Substitutions in a helical minibinder against calerythrin

Target, calerythrin from Pseudonocardiaceae: MTTAIASDRLKKRFDRWDFDGNGALERADFEKEAQHIAEAFGKDAGAAEVQTLKNAFGGLFDYLAKEAGVGSDGSLTEEQFIRVTENLIFEQGEASFNRVLGPVVKGTWGMCDKNADGQINADEFAAWLTALGMSKAEAAEAFNQVDTNGNGELSLDELLTAVRDFHFGRLDVELLG

Starting binder: SSRAFETMMKMLEALKNIFARRTRELLEGSASEEQIEEAIRRVSNVMDFLIDWVYIAYERANQ

This is the structural model for those sequences.
Amino acid sequence: MTTAIASDRLKKRFDRWDFDGNGALERADFEKEAQHIAEAFGKDAGAAEVQTLKNAFGGLFDYLAKEAGVGSDGSLTEEQFIRVTENLIFEQGEASFNRVLGPVVKGTWGMCDKNADGQINADEFAAWLTALGMSKAEAAEAFNQVDTNGNGELSLDELLTAVRDFHFGRLDVELLG
Amino acid sequence: SSRAFETMMKMLEALKNIFARRTRELLEGSASEEQIEEAIRRVSNVMDFLIDWVYIAYERANQ
């Protein structure tokens, strides 16, 4: 059973997306978040990347709503949101992680990725790891585990794959021990 | 492991910081500071959702 700490984290996400403060999340709230992100970057509402981001957030709502047993025109209370999000984390497996979370993260990166190449500078990544308290040796090892091509750059796809492999591969092993 | 978890959380925080820096770099010179801070806040909220996902999975496994 996930504890008060997990509930507190998910309550924070719920509150930030509940723009009306009415205690319920609707599909429109998720679409507004995508729209607000796009507007913050000055993107034209008709741009392809804006539609992609709106589809990603709308898809996230649709998936949560389905899990909660409500329709696309329904709403999610805080309790429902927390419960179904936890269920997605533990019950739906690797494919739901890729379908639900990946598109939102990748769509958001697309707003700030000036070159549209999906690449992250390896030196910058390593510098942040060191600033966050890793030793230089640890940061180099973490980078090498993600950088599968060894070309000195990381793709967002490689990082999300590492997250997924950690989430599903190592979690299963640790539960058995 | 707790070490693997700590490494993953730092990798995600690094990614969040990179998102925020790229947002500022892209908007600097064309948007107000208030607009830049709002964009960073919204991008960071998405990254916090990813971080929450990983944290909650680990917490459950170690209860």

The binder's two helices lie in a largely hydrophobic site. Helix 1 meets target W109, F125, W128, L132 and F166. Helix 2 runs past target F41, T108, L101 and I89 and a charged edge that includes R9, R13 and E33. All structures and binding effects are computed, and none is measured. Each trial places substitutions in the template, the best binder so far, and is compared with it.

Trial 1, M11Y with V54F, is flagged as a predicted affinity gain. Binder Y11 keeps the methionine's contacts with target F125 and V146, adds L129, A142, L159 and F166, and hydrogen-bonds to the A142 backbone. Binder F54 trades target F166 for F97, V163, R164 and H167. The rings probably fill hydrophobic space more completely, and both enter the template.

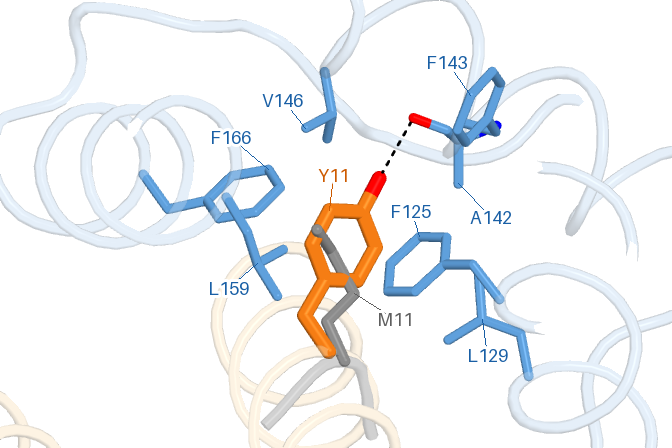
M11Y near target F125, A142 and F166, with the old side chain gray, the new one orange and target residues blue. Here and below, any dashes link polar atoms that lie close in one sampled model; the text counts only contacts that most of the models share.

For trial 2, V43L with V46I, affinity is estimated to be lower than the template's. Binder L43 adds target C112 to F41 and T108, while I46 exchanges target V105 for I37 and F57. Binder F19 loses target T108, so the extra bulk may disturb neighboring packing.

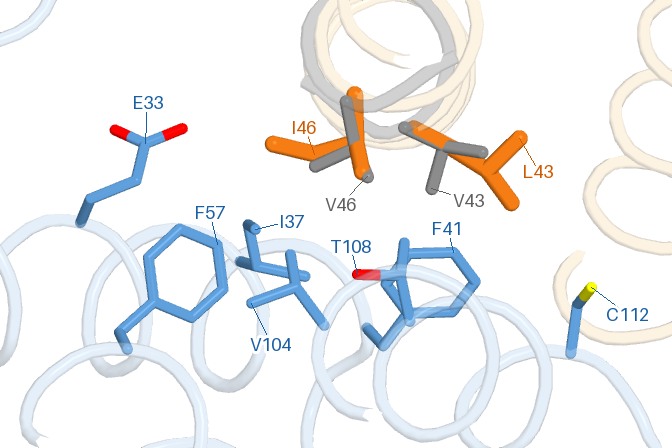
V43L and V46I near target I37, F41, F57 and T108.

Trial 3, Q35T with R42E, is predicted to be detrimental. Binder position 35 only grazes target A40 in either form. Binder R42 forms a salt bridge with target E33, whereas E42 puts a negative charge beside it. That repulsion may outweigh the glutamate's new salt bridge to target R16 and hydrogen bond to H36.

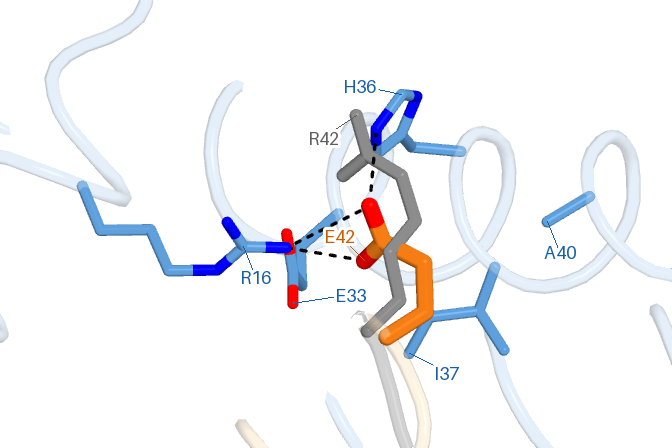
R42E near target R16, E33 and H36.

When trial 4 introduces D48W and F54M, modelled affinity falls. Binder position 48 remains at the fringe of target R13. Binder M54 keeps target V163 and H167 but loses F97 and R164, suggesting that a flexible chain fills this space less well than a ring.

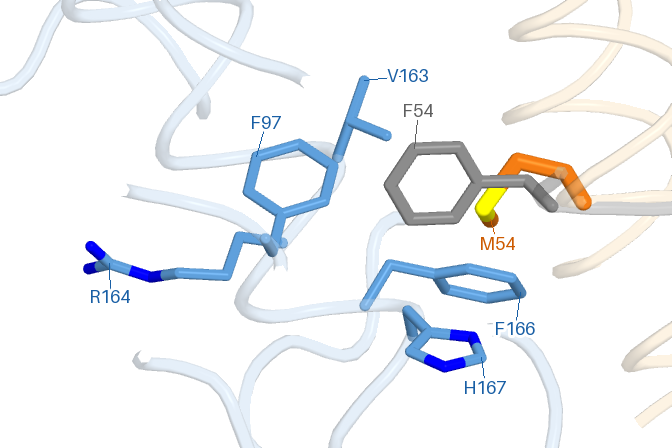
F54M near target F97, V163 and H167.

The interface in trial 5, with A14Q and F19N, is predicted to be far worse than the template's. Binder Q14 contacts target W128 and L132 in place of F125. Binder N19 keeps target W109 and gains C112, but loses the ring's contacts with T108 and L156. Both substitutions put polar amides against hydrophobic surface, where shedding water is probably costly.

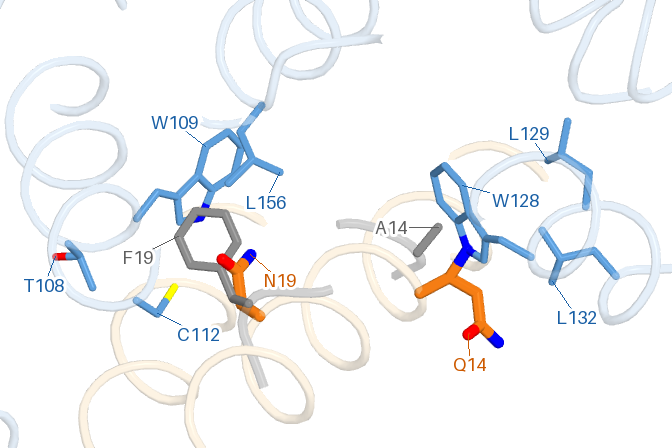
A14Q and F19N near target T108, W109, W128 and L156.

With L27I and V43A, the trial 6 variant is expected to bind much more loosely. Binder L27 and V43 both rest against target F41, and V43 also meets T108. Their replacements hardly reach these residues, and the binder shifts in the site. Packing around target F41 appears to help seat the helices.

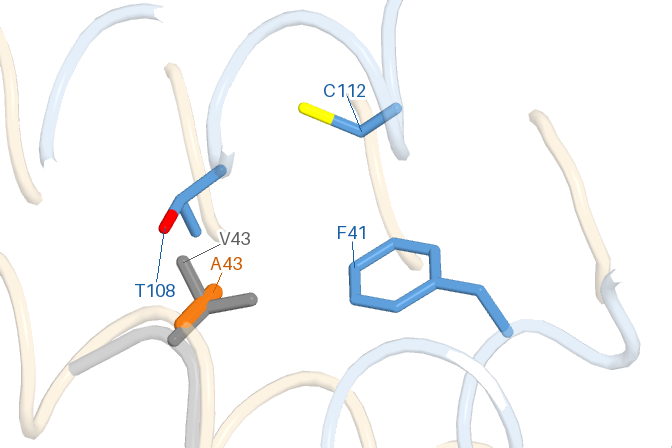
V43A near target F41, T108 and C112.

Trial 7, Y55M with A57R, registers as roughly neutral for predicted affinity. Binder M55 keeps target R9 but loses I5. Binder R57 reaches much further than alanine, hydrogen-bonding to the backbones of target I89 and H167. Gains and losses may cancel, and the template is unchanged.

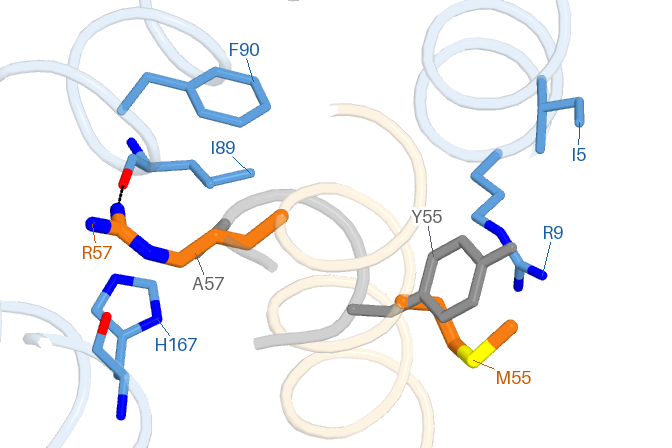
Y55M and A57R near target I5, R9, I89 and H167.

In trial 8, M8I with W53L, estimated affinity exceeds the template's. Binder I8 adds target H167 to V163 and F166. Binder L53 keeps target I89 and gains T85, giving up the tryptophan's contacts with S96, V100 and L101. Neighboring binder F54 now also reaches target I89, so the smaller residue may let the helix settle more closely. Both substitutions are carried forward.

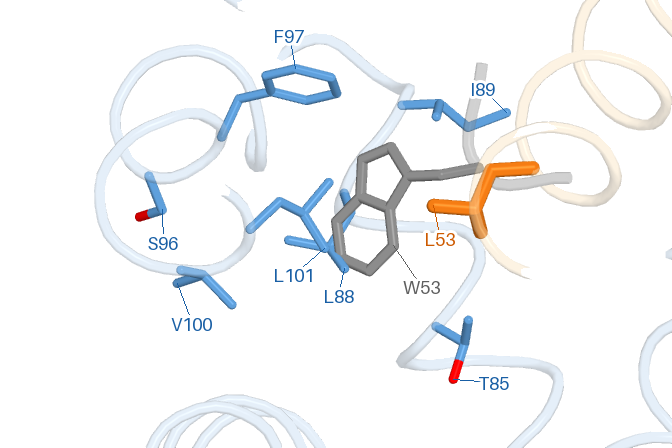
W53L near target T85, I89 and L101.

The computed verdict on trial 9, E13H with A39R, is unfavorable. Binder position 13 contacts target L132 either way. Binder R39 hydrogen-bonds to the backbone of target A40 but loses the alanine's contact with F41, from which binder L27 also separates. A long, charged side chain may fit poorly in this corner.

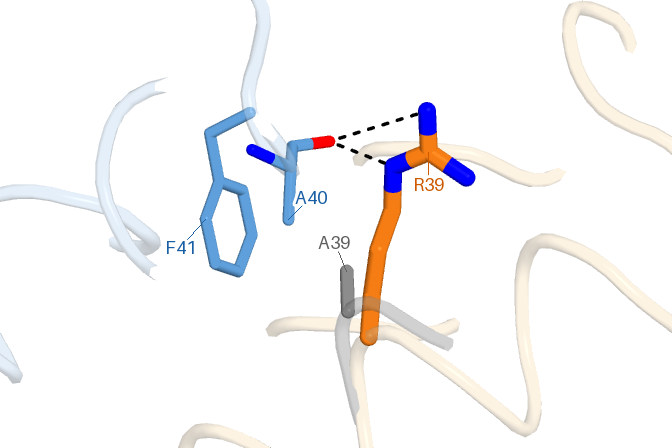
A39R near target A40 and F41.

With T7F and R22Y introduced in trial 10, predicted affinity holds about steady. Binder F7 adds target M134 and V173 to F166. Binder Y22 stays on target W109 and hydrogen-bonds to the N121 backbone, but loses C112 and the arginine's salt bridge to E124. Added packing may offset the lost charge pair, and neither substitution is kept.

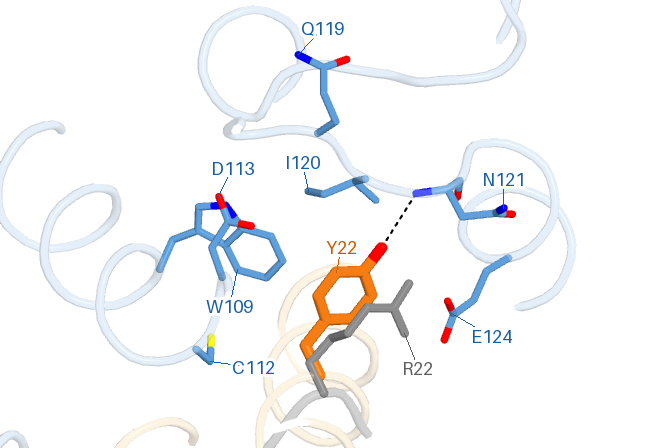
R22Y near target W109, N121 and E124.

For trial 11, D48L with D52E, the modelled interface is about as good as the template's. Binder position 48 still makes only marginal contact with target R13. Binder E52 keeps the aspartate's salt bridge to target R13 but loses R9. Either acid seems acceptable at this basic edge, and the template stands.

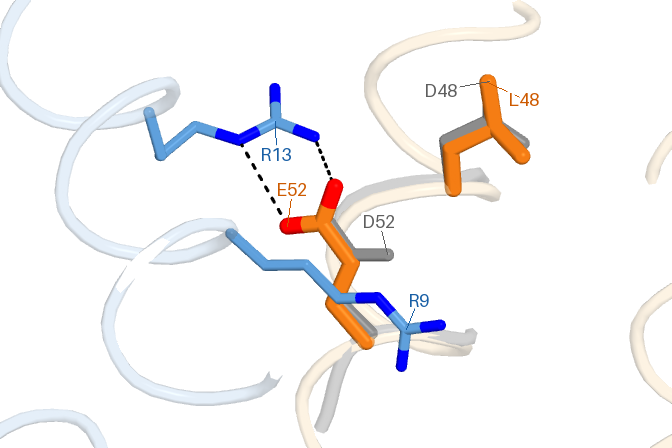
D48L and D52E near target R9 and R13.

The trial 12 variant, carrying T23V and L53W, is predicted to bind more loosely. Binder V23 contacts target F41 as the threonine does. The restored binder W53 trades target T85 for S96 and L101, and binder R22 loses its salt bridge to target E124. Together with trial 8, this suggests a preference for leucine at position 53, although neither trial isolates it.

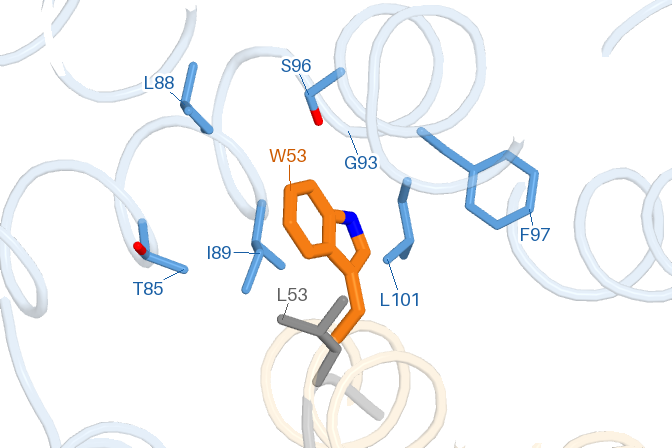
L53W near target T85, I89, S96 and L101.

Trial 13, M47P with Y58W, is marked as a computed gain in affinity. Neither binder position touches the target consistently, before or after. Elsewhere, binder V46 gains target V104 and N45 hydrogen-bonds to target E33, while binder R42 loses its salt bridge to E33. Proline usually bends or destabilizes a helix and might reposition helix 2, but the contacts do not explain the result. Both substitutions join the template.

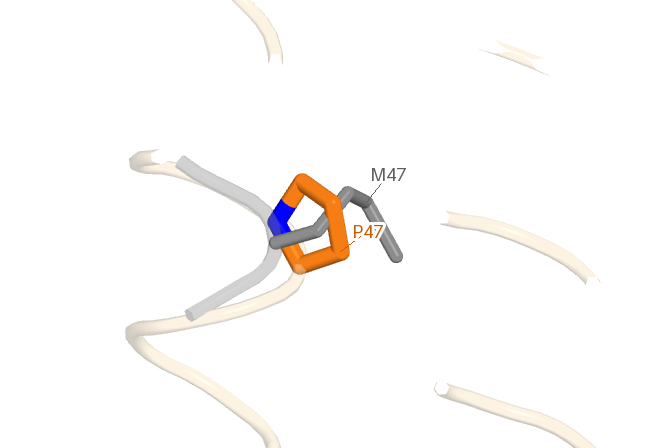
M47P, with no target residue near enough to be drawn.

Affinity in trial 14, K10R with R42E, is estimated to be far below the template's. Binder R10 keeps target L132 but loses M134. Binder E42 preserves contact with target H36, I37 and A40 but again brings a like charge close to E33. The template has no salt bridge here to lose, so repulsion is a plausible contributor.

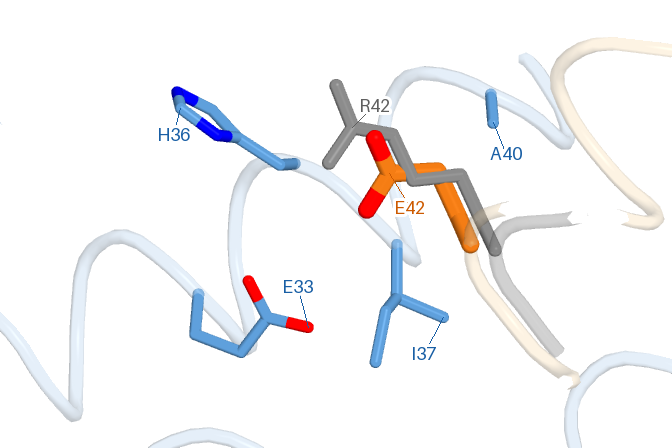
R42E near target E33, H36, I37 and A40.

Trial 15, R42I with V46L, is predicted to be strongly detrimental. Binder I42 loses target A40, and L46 loses target F57. Binder A39 also separates from target A40 and F41, and V43 from target T108. As in trial 2, enlarging position 46 accompanies disturbed packing nearby, though the loss of arginine may matter as well.

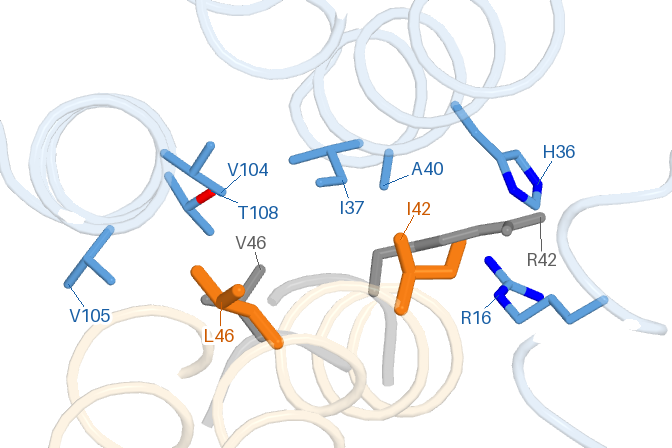
R42I and V46L near target I37, A40, V104 and T108.

When trial 16 restores the starting residues through Y11M and F54V, modelled affinity drops. Binder M11 regains target V146 but gives up L129, L159, V163 and F166. Binder V54 contacts only target F166, in place of I89, F97, V163 and H167. This supports the aromatic pair from trial 1 without separating their contributions.

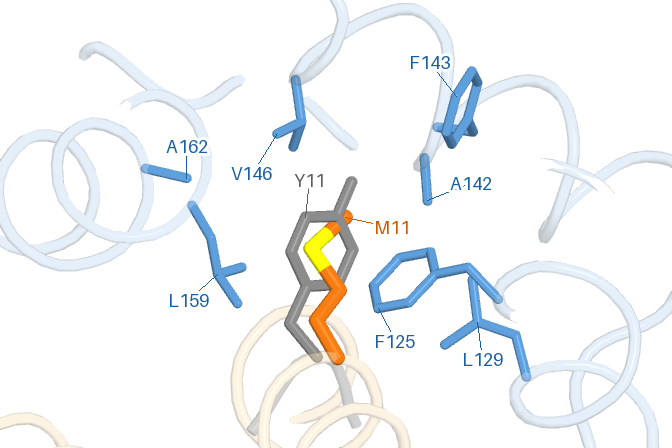
Y11M near target F125, L129, A142 and L159.

With D48Y and E59W in trial 17, the interface is predicted to be worse than the template's. Binder Y48 only brushes target R13, and W59 gains target T3 where the glutamate has no persistent contact. Binder R60 switches its salt bridge from target E86 to E91. The contacts offer no clear cause, but both substitutions remove acids near the target's basic edge.

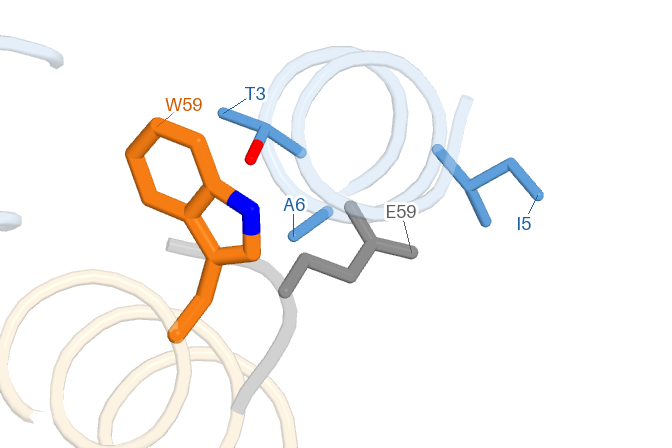
E59W near target T3, I5 and A6.

The trial 18 variant, with R42W and L53Y, is expected to bind far more loosely. Binder W42 gains target F19 and E33 but loses A40. Binder Y53 gains target L88, F97, L101 and H167 but loses T85. Meanwhile, binder T7 and Y11 lose target F166, and I8 loses H167. The large rings may gain local contact at the expense of helix 1's fit.

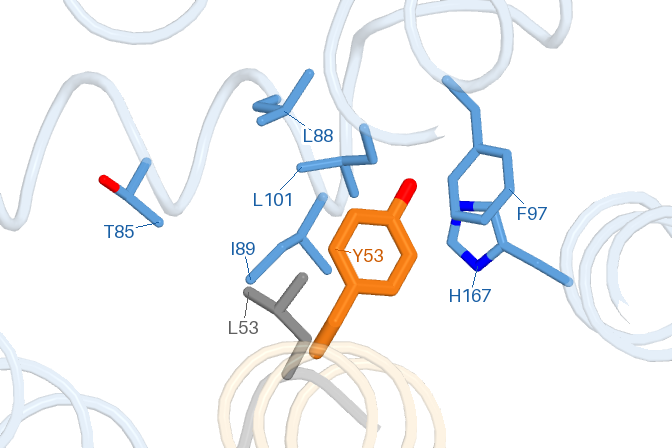
L53Y near target T85, I89, F97 and H167.

Trial 19, T7K with N17E, is flagged as a predicted affinity loss. Binder position 7 still contacts target F166, and position 17 still contacts target W128, so the contacts leave the result unexplained. Placing charges against these hydrophobic rings may carry a desolvation cost.

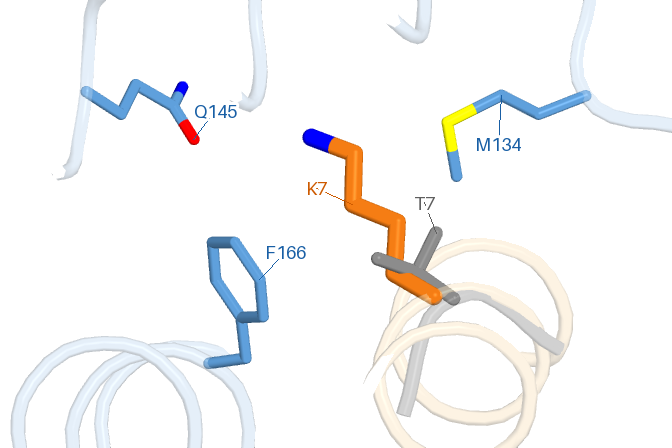
T7K near target M134, Q145 and F166.

The best design overall is the trial 13 variant, which carries M8I, M11Y, M47P, W53L, V54F and Y58W. It is predicted to bind far better than the starting binder, and its interface is modelled with confidence.

Final binder: SSRAFETIMKYLEALKNIFARRTRELLEGSASEEQIEEAIRRVSNVPDFLIDLFYIAWERANQ

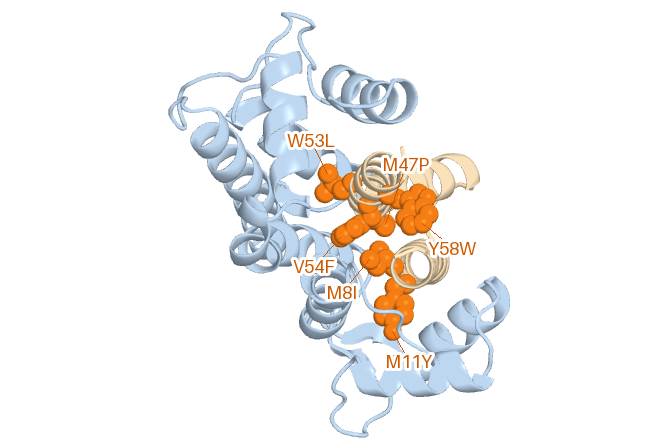
The whole final complex, with the target pale blue, the binder pale orange and side chains that differ from the start as orange spheres.

Because every trial changes two residues, preferences at single positions remain inferences. The predictions favor a hydrophobic core with aromatic residues at binder positions 11 and 54, the former among target F125, L129 and F166 and the latter against target F97, V163 and H167. They favor isoleucine at binder position 8 and leucine, rather than a large ring, at 53. On helix 1, binder A14, I18 and F19 provide nonpolar cover for target F125 and W109. Binder L27, A39 and V43 fit around target F41, and V46 suits the space beside target T108. At the polar edge, the predictions favor arginine at binder position 42 and either acid at 52, facing target R13. Binder P47 and W58 are favored together, for reasons that remain unclear.

The predictions argue against a negative charge beside target E33, amides at binder positions 14 and 19, and new charges against target F166 and W128. They also disfavor resizing binder V43 or enlarging V46, and show no benefit from hydrophobic bulk at the peripheral position 48.